Target, a sulfurtransferase from a Rhodospirillaceae bacterium: MKSIAPAAALKLITAKTAMMIDVREADEYDYENIPGSLLQSLSFFDAELFPDLKDKTLIIMCKAGMRSAAVIKQLEEVGYSDIYNLEGGIVAWEEAKFETEGKKYEALDYQI

Starting nanobody: EVQLVESGGGLVQAGGSLRLSCVASGIDVSKTALAWYRQPPGNERDWVATINFVKTSYADSVKGRFTVSRDNAKNTLYLQMNSLEPEDTATYYCWDYRSEIWGQGTLVTVSS

In silico complex, binder last:
Amino acid sequence: MKSIAPAAALKLITAKTAMMIDVREADEYDYENIPGSLLQSLSFFDAELFPDLKDKTLIIMCKAGMRSAAVIKQLEEVGYSDIYNLEGGIVAWEEAKFETEGKKYEALDYQI
Amino acid sequence: EVQLVESGGGLVQAGGSLRLSCVASGIDVSKTALAWYRQPPGNERDWVATINFVKTSYADSVKGRFTVSRDNAKNTLYLQMNSLEPEDTATYYCWDYRSEIWGQGTLVTVSS
Repeated sequence: MKSIAPAAALKLITAKTAMMIDVREADEYDYENIPGSLLQSLSFFDAELFPDLKDKTLIIMCKAGMRSAAVIKQLEEVGYSDIYNLEGGIVAWEEAKFETEGKKYEALDYQI
Repeated sequence: EVQLVESGGGLVQAGGSLRLSCVASGIDVSKTALAWYRQPPGNERDWVATINFVKTSYADSVKGRFTVSRDNAKNTLYLQMNSLEPEDTATYYCWDYRSEIWGQGTLVTVSS
């Protein structure tokens, strides 16, 4: 299984040469997500119904990298090969000081 | 605290059947995606099966032989293993996708 660090992932999504897929739950995504990422929750995941994106570079992410690794294994079994696990998930993304968005920032704006 | 406790492993002859159990506490098995993984001796953990809100899914190597299910009243995940082969020899783990907690594992040995 291939992995990609947040800085390298940021370059690819900024250049629009990769798609980021967030496999967390909808409430996690709504609270805080990586801008431009698409939600495909594990709870409703079906590799056979997953959009045909085999011609794209995919970066699969979750909180810390473990949920995304499970999804990648399922996608590899249906023929995905240009697919990467975001190392350390959104936690590592935040530690690198990269941008996130969501309801996290709305609550902070009104509660400070 | 989330805890997962696997049981039901043991020695079985090739062609035989075995049912593994994973008793959960701290989560509701009806409200989360759960999976079975296995680690063959000297190898990495491999995905076996998933039960989520839309379907059960199986690795190609176990399709038609293994069935995942859950008993919500007992808060328990099951893996029914039929037509067992020596290649199915492994430690079997259950895993909760949302908490990312592993169980301790239960050893299955399939003799020829």

The site comprised the target's loop residues Glu25, Leu42 to Asp46, Glu48, Lys63 and Ala64, and its helical residues Asp27, Glu28, Met66, Arg67, Ala70, Lys73, Gln74 and Glu77. Numbering is sequential along each chain, and residues below are the nanobody's unless assigned to the target. All structures and binding changes were computed predictions, not measurements. Each step modified the incumbent, the best design so far, and was compared with it.

Step 1 put phenylalanine in place of Ser57, a CDR2 residue with no consistent target contact. Predicted affinity was lower. The ring lay against target Phe45 and Gln74, so the added contact did not explain the loss.

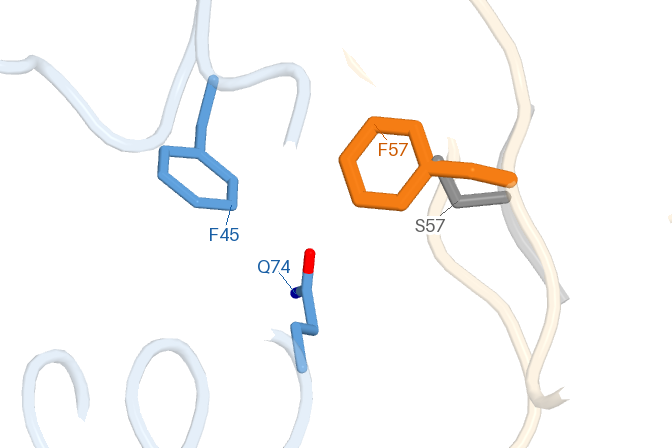
Phenylalanine (orange) in place of Ser57 (gray), with target Phe45 and Gln74 (blue). Dashes in these pictures mark polar contacts in a single prediction; some don't hold up in repeat predictions, and the text doesn't count them.

Step 2 combined leucine in place of Phe53, isoleucine in place of Val54 and phenylalanine in place of Tyr97. In CDR2, Phe53 had made a main-chain hydrogen bond with target Ser43 and leaned on both it and target Phe44, which Val54 also touched. In CDR3, Tyr97 had met target Leu42. Predicted binding was essentially unchanged, and the incumbent stayed. These contacts all survived, probably because the side chains remained hydrophobic, and Phe97 also reached target Arg67.

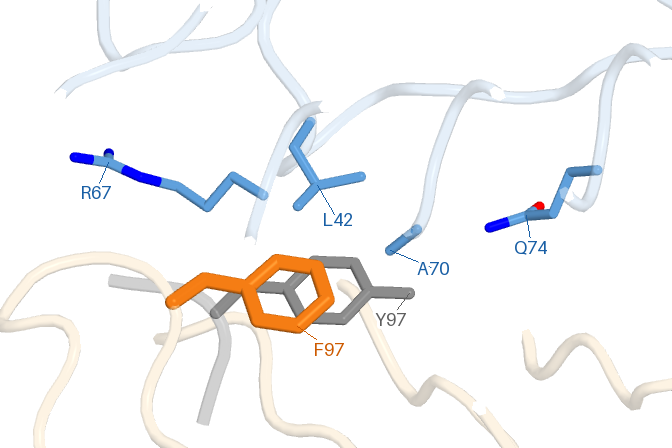
Phenylalanine in place of Tyr97, with target Leu42, Arg67, Ala70 and Gln74.

Step 3 tried phenylalanine in place of Val54, beside target Phe44. Predicted binding was weaker, and the complex could not be placed reliably. Since isoleucine had been tolerated in step 2, the position may suit a branched side chain better than a bulky ring.

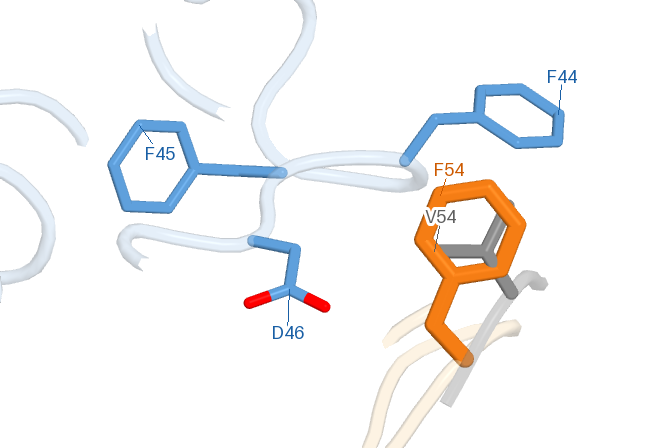
Phenylalanine in place of Val54, with target Phe44, Phe45 and Asp46.

Step 4 isolated phenylalanine in place of Tyr97, the neighbor of target Leu42. Predicted affinity held level, and tyrosine stayed. Phe97 kept that contact, rested on target Arg67 and hydrogen-bonded to it through its own backbone. The hydroxyl seemed dispensable in this design.

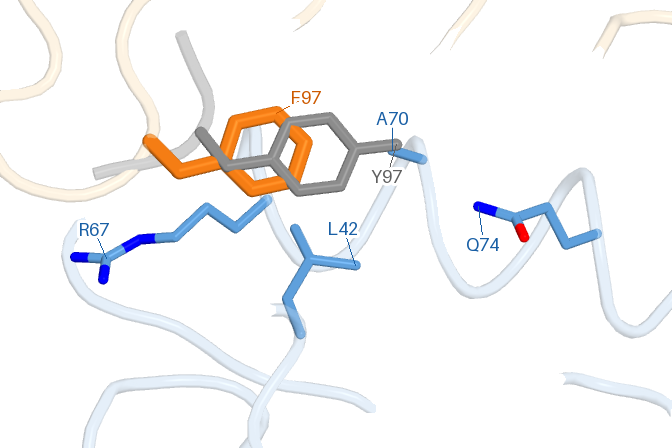
Phenylalanine in place of Tyr97, near target Leu42, Arg67, Ala70 and Gln74.

Step 5 introduced leucine in place of Ala33, a CDR1 residue that only grazed target Ser43. Predicted binding was about the same, so alanine remained. Leu33 reached target Leu42, while framework Tyr37 and Trp47 picked up target Met66 and Ala70, respectively. There was apparently room for leucine but little benefit.

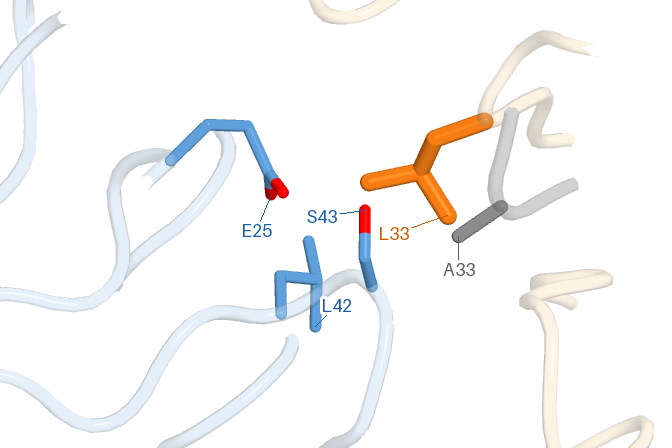
Leucine in place of Ala33, with target Glu25, Leu42 and Ser43.

Step 6 put tyrosine in place of Lys55, which formed salt bridges from CDR2 to target Asp46 and Glu48. Predicted affinity fell. The ring lay along target Phe44, Asp46 and Leu49, but this probably could not replace a positive charge facing acidic side chains.

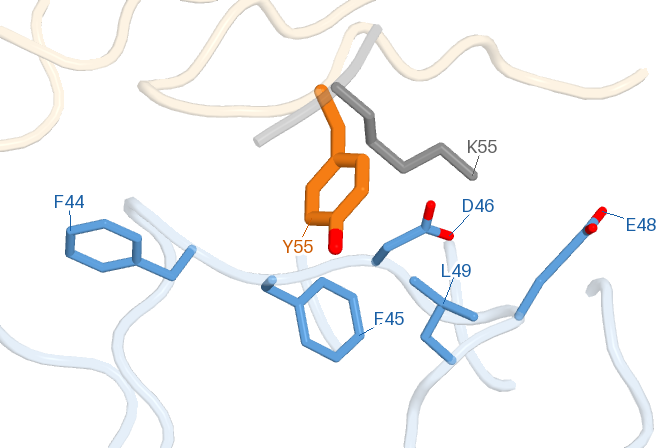
Tyrosine in place of Lys55, with target Phe44, Phe45, Asp46, Glu48 and Leu49.

Step 7 brought threonine in place of Phe53 and methionine in place of both Tyr97 and Glu100. The rings had touched target Leu42, Ser43 and Phe44, and Glu100 in CDR3 had formed a salt bridge with target Arg67. Predicted binding was much weaker, with no dependable binding arrangement. Losing aromatic packing or the charge pair could each have contributed.

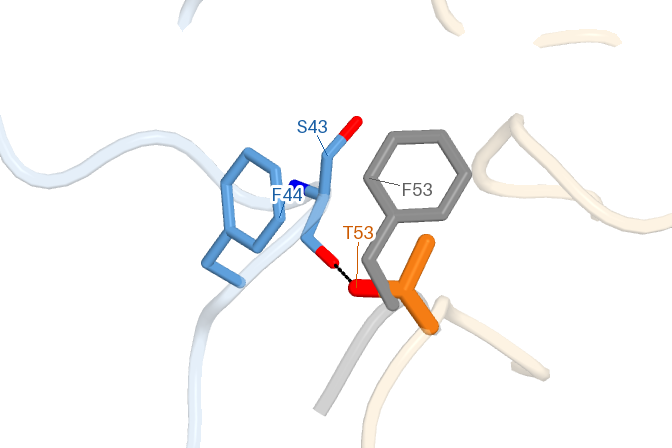
Threonine in place of Phe53, with target Ser43 and Phe44.

Step 8 combined asparagine in place of Phe53, asparagine in place of Ala59 and phenylalanine in place of Trp95. Phe53 had sat on target Ser43 and Phe44, Ala59 in CDR2 had brushed target Glu77, and Trp95 in CDR3 had covered target Met66 and Arg67. Predicted binding was improved, and this became the incumbent. Asn53 added a hydrogen bond to the backbone of target Ser43, while Asn59 made no lasting contact. Phe95 kept target Met66, and Tyr97 spread onto target Met66 and Arg67. The smaller ring may have let CDR3 settle closer, though no substitution could be credited alone.

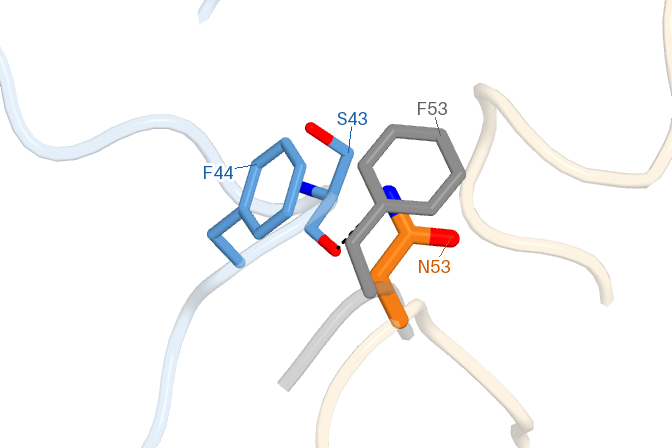
Asparagine in place of Phe53, with target Ser43 and Phe44.

Step 9 put leucine in place of Asn53, which hydrogen-bonded to target Ser43 and touched target Phe44. Predicted affinity rose, and leucine was carried forward. The side-chain hydrogen bond disappeared, but the main-chain bond held, and Lys63 gained a salt bridge to target Glu77. A nonpolar side chain probably suited the neighboring aromatic ring better than an amide.

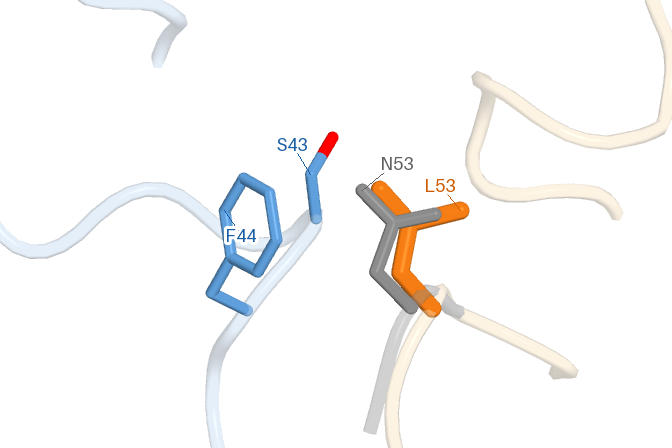
Leucine in place of Asn53, with target Ser43 and Phe44.

Step 10 tested serine in place of Thr50, a CDR2 residue in faint contact with target Ala70. Predicted binding was reduced. Ser50 had no regular partner, and Lys63 lost its salt bridge to target Glu77. Threonine's branched shape may have helped hold the binding face in position.

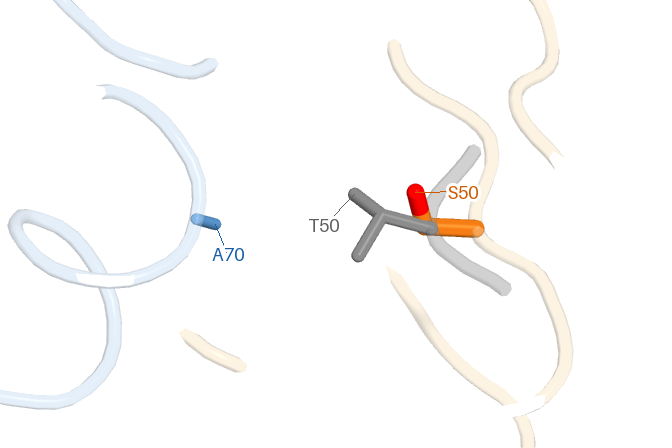
Serine in place of Thr50, with target Ala70.

Step 11 combined valine in place of Tyr58, glutamate in place of Tyr97 and phenylalanine in place of Arg98. Tyr58 in CDR2 had skimmed target Glu77, and Tyr97 had spanned target Leu42, Met66, Arg67 and Ala70. Arg98 in CDR3 had formed salt bridges with target Asp27 and Glu28. Predicted affinity fell sharply. Glu97 no longer reached target Met66 or Ala70, and Phe98 touched target Glu25 and Ser43 without pairing charges. Either loss could have mattered.

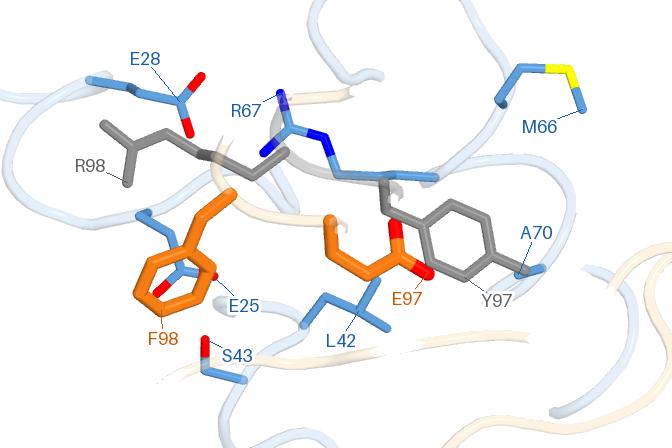
Glutamate in place of Tyr97 and phenylalanine in place of Arg98, with target Glu25, Glu28, Leu42, Met66 and Arg67.

Step 12 tried asparagine in place of Thr50, at the edge of target Ala70. Predicted affinity was lower. Asn50 only brushed target Ala70 and Gln74, which explained little, though like serine it lacked threonine's branch next to the backbone.

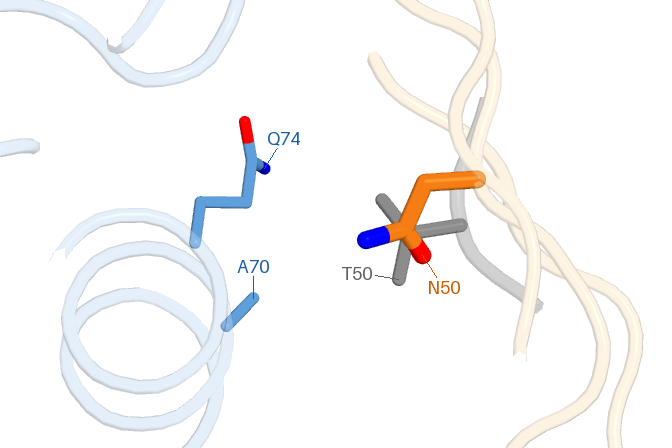
Asparagine in place of Thr50, with target Ala70 and Gln74.

Step 13 brought valine in place of Ala33, glutamate in place of Thr50 and leucine in place of Lys55. Ala33 had met target Leu42, Thr50 had grazed target Ala70, and Lys55 had paired with target Asp46. The set was predicted to diminish binding greatly. Val33 added target Ser43 and Glu50 hydrogen-bonded to target Gln74, but the salt bridges of Lys55 and Lys63 were gone. Earlier single substitutions made both 50 and 55 plausible causes.

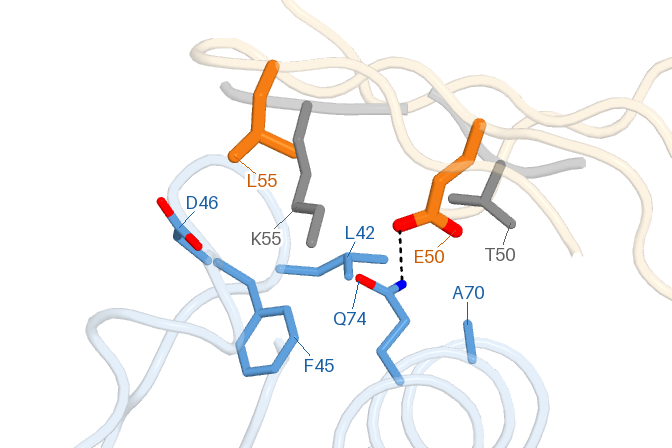
Leucine in place of Lys55 and glutamate in place of Thr50, with target Asp46, Ala70 and Gln74.

Step 14 combined lysine in place of Leu53, leucine in place of Phe95 and isoleucine in place of Arg98. Leu53 had rested on target Ser43 and Phe44, Phe95 on target Met66, and Arg98 among target Glu25, Asp27 and Glu28. Predicted binding was far weaker. Lys53 and Leu95 kept their partners, but Ile98 touched only target Glu25, and Tyr37 left target Met66. The missing salt bridges were a likely, though unisolated, cause.

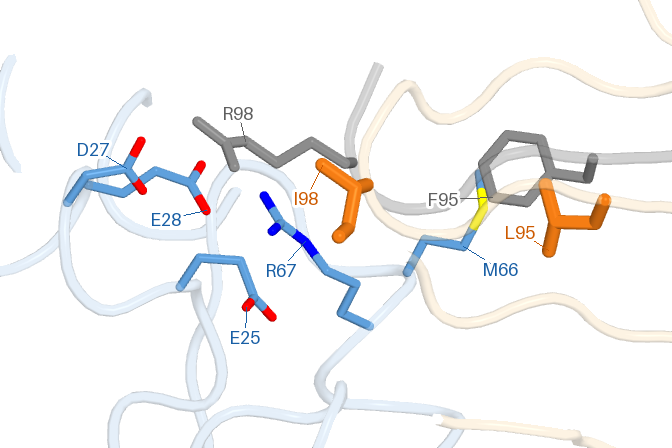
Isoleucine in place of Arg98 and leucine in place of Phe95, with target Glu25, Asp27, Glu28 and Met66.

Step 15 returned to phenylalanine in place of Ser57, which by now touched target Gln74. Predicted binding was stronger, and this became the incumbent. Phe57 lay on target Gln74, without the target Phe45 contact seen in step 1. The intervening substitutions may have shifted the nanobody enough for the ring to fit better.

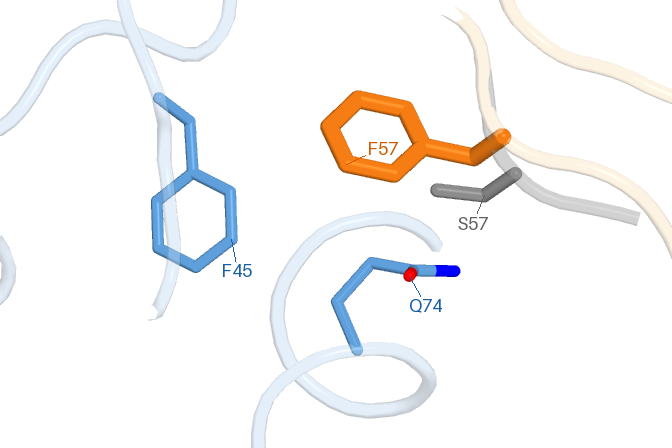
Phenylalanine in place of Ser57, with target Phe45 and Gln74.

Step 16 introduced aspartate in place of Leu53, histidine in place of Phe57 and leucine in place of Tyr97. The old residues had contacted target Ser43 and Phe44, target Gln74, and the target patch around Met66, respectively. Predicted affinity was much lower, and the docking became uncertain. Weaker nonpolar packing was a possible reason, but the effects could not be separated.

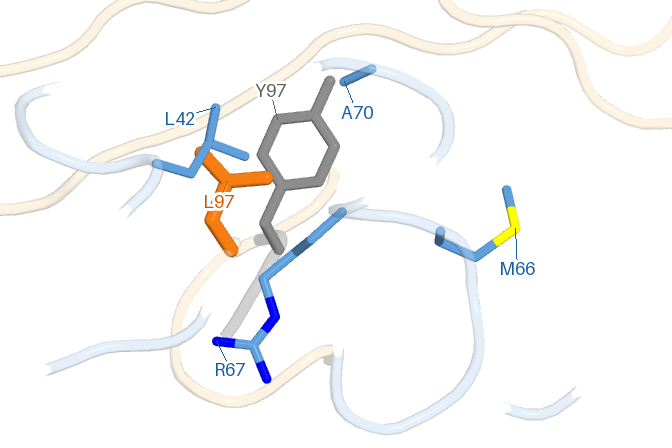
Leucine in place of Tyr97, with target Leu42, Met66, Arg67 and Ala70.

Step 17 put isoleucine in place of Tyr97, which spanned target Leu42, Met66, Arg67 and Ala70. Predicted affinity fell steeply. Ile97 kept target Leu42 and Arg67 but lost the others, and Phe95 left target Met66. Given the earlier tolerance of phenylalanine, an aromatic ring seemed to matter more than hydrophobicity alone.

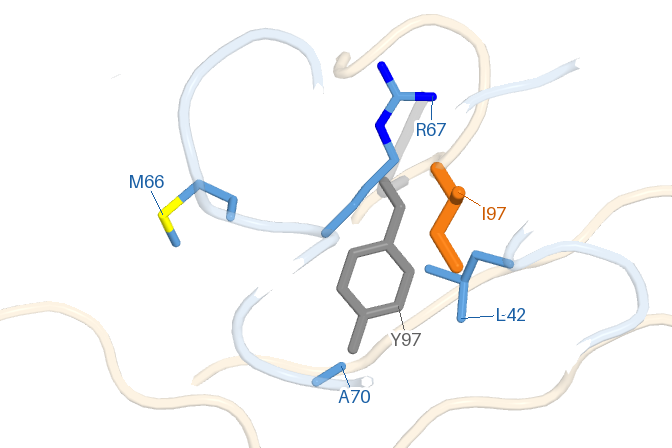
Isoleucine in place of Tyr97, with target Leu42, Met66, Arg67 and Ala70.

The best design was that of step 15, carrying Leu53, Phe57, Asn59 and Phe95. Its predicted binding was far stronger than the starting nanobody's, and its interface was modelled with confidence.

Final nanobody: EVQLVESGGGLVQAGGSLRLSCVASGIDVSKTALAWYRQPPGNERDWVATINLVKTFYNDSVKGRFTVSRDNAKNTLYLQMNSLEPEDTATYYCFDYRSEIWGQGTLVTVSS

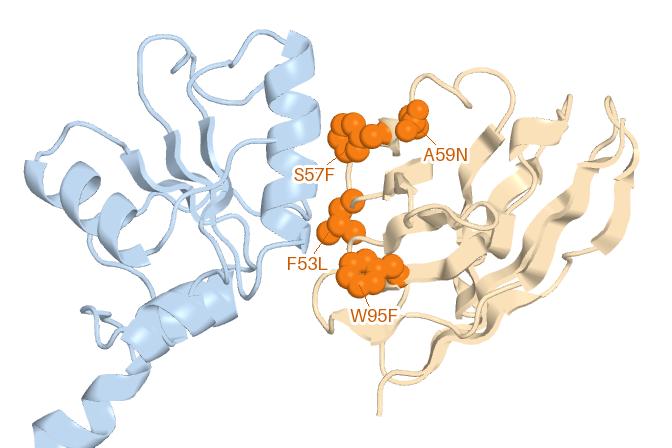
The final complex, with the target pale blue, the nanobody pale orange and side chains that differ from the start as orange spheres.

The predictions favored a CDR2 that gripped the target's Leu42 to Phe45 loop through hydrogen bonds from Asn52 and the backbone at 53, with leucine at 53 and a modest branched side chain at 54 against target Phe44. They favored an aromatic ring at 97 across target Leu42, Met66, Arg67 and Ala70, with Phe95 alongside. Positive charges suited the acidic patches: Lys55 facing target Asp46 and, on less direct evidence, Arg98 facing target Asp27 and Glu28. Phenylalanine at 57, against target Gln74, helped only after other substitutions. The changes to avoid were a bulky ring at 54, a nonaromatic residue at 97, loss of either positive charge, and replacement of Thr50 despite its faint contact.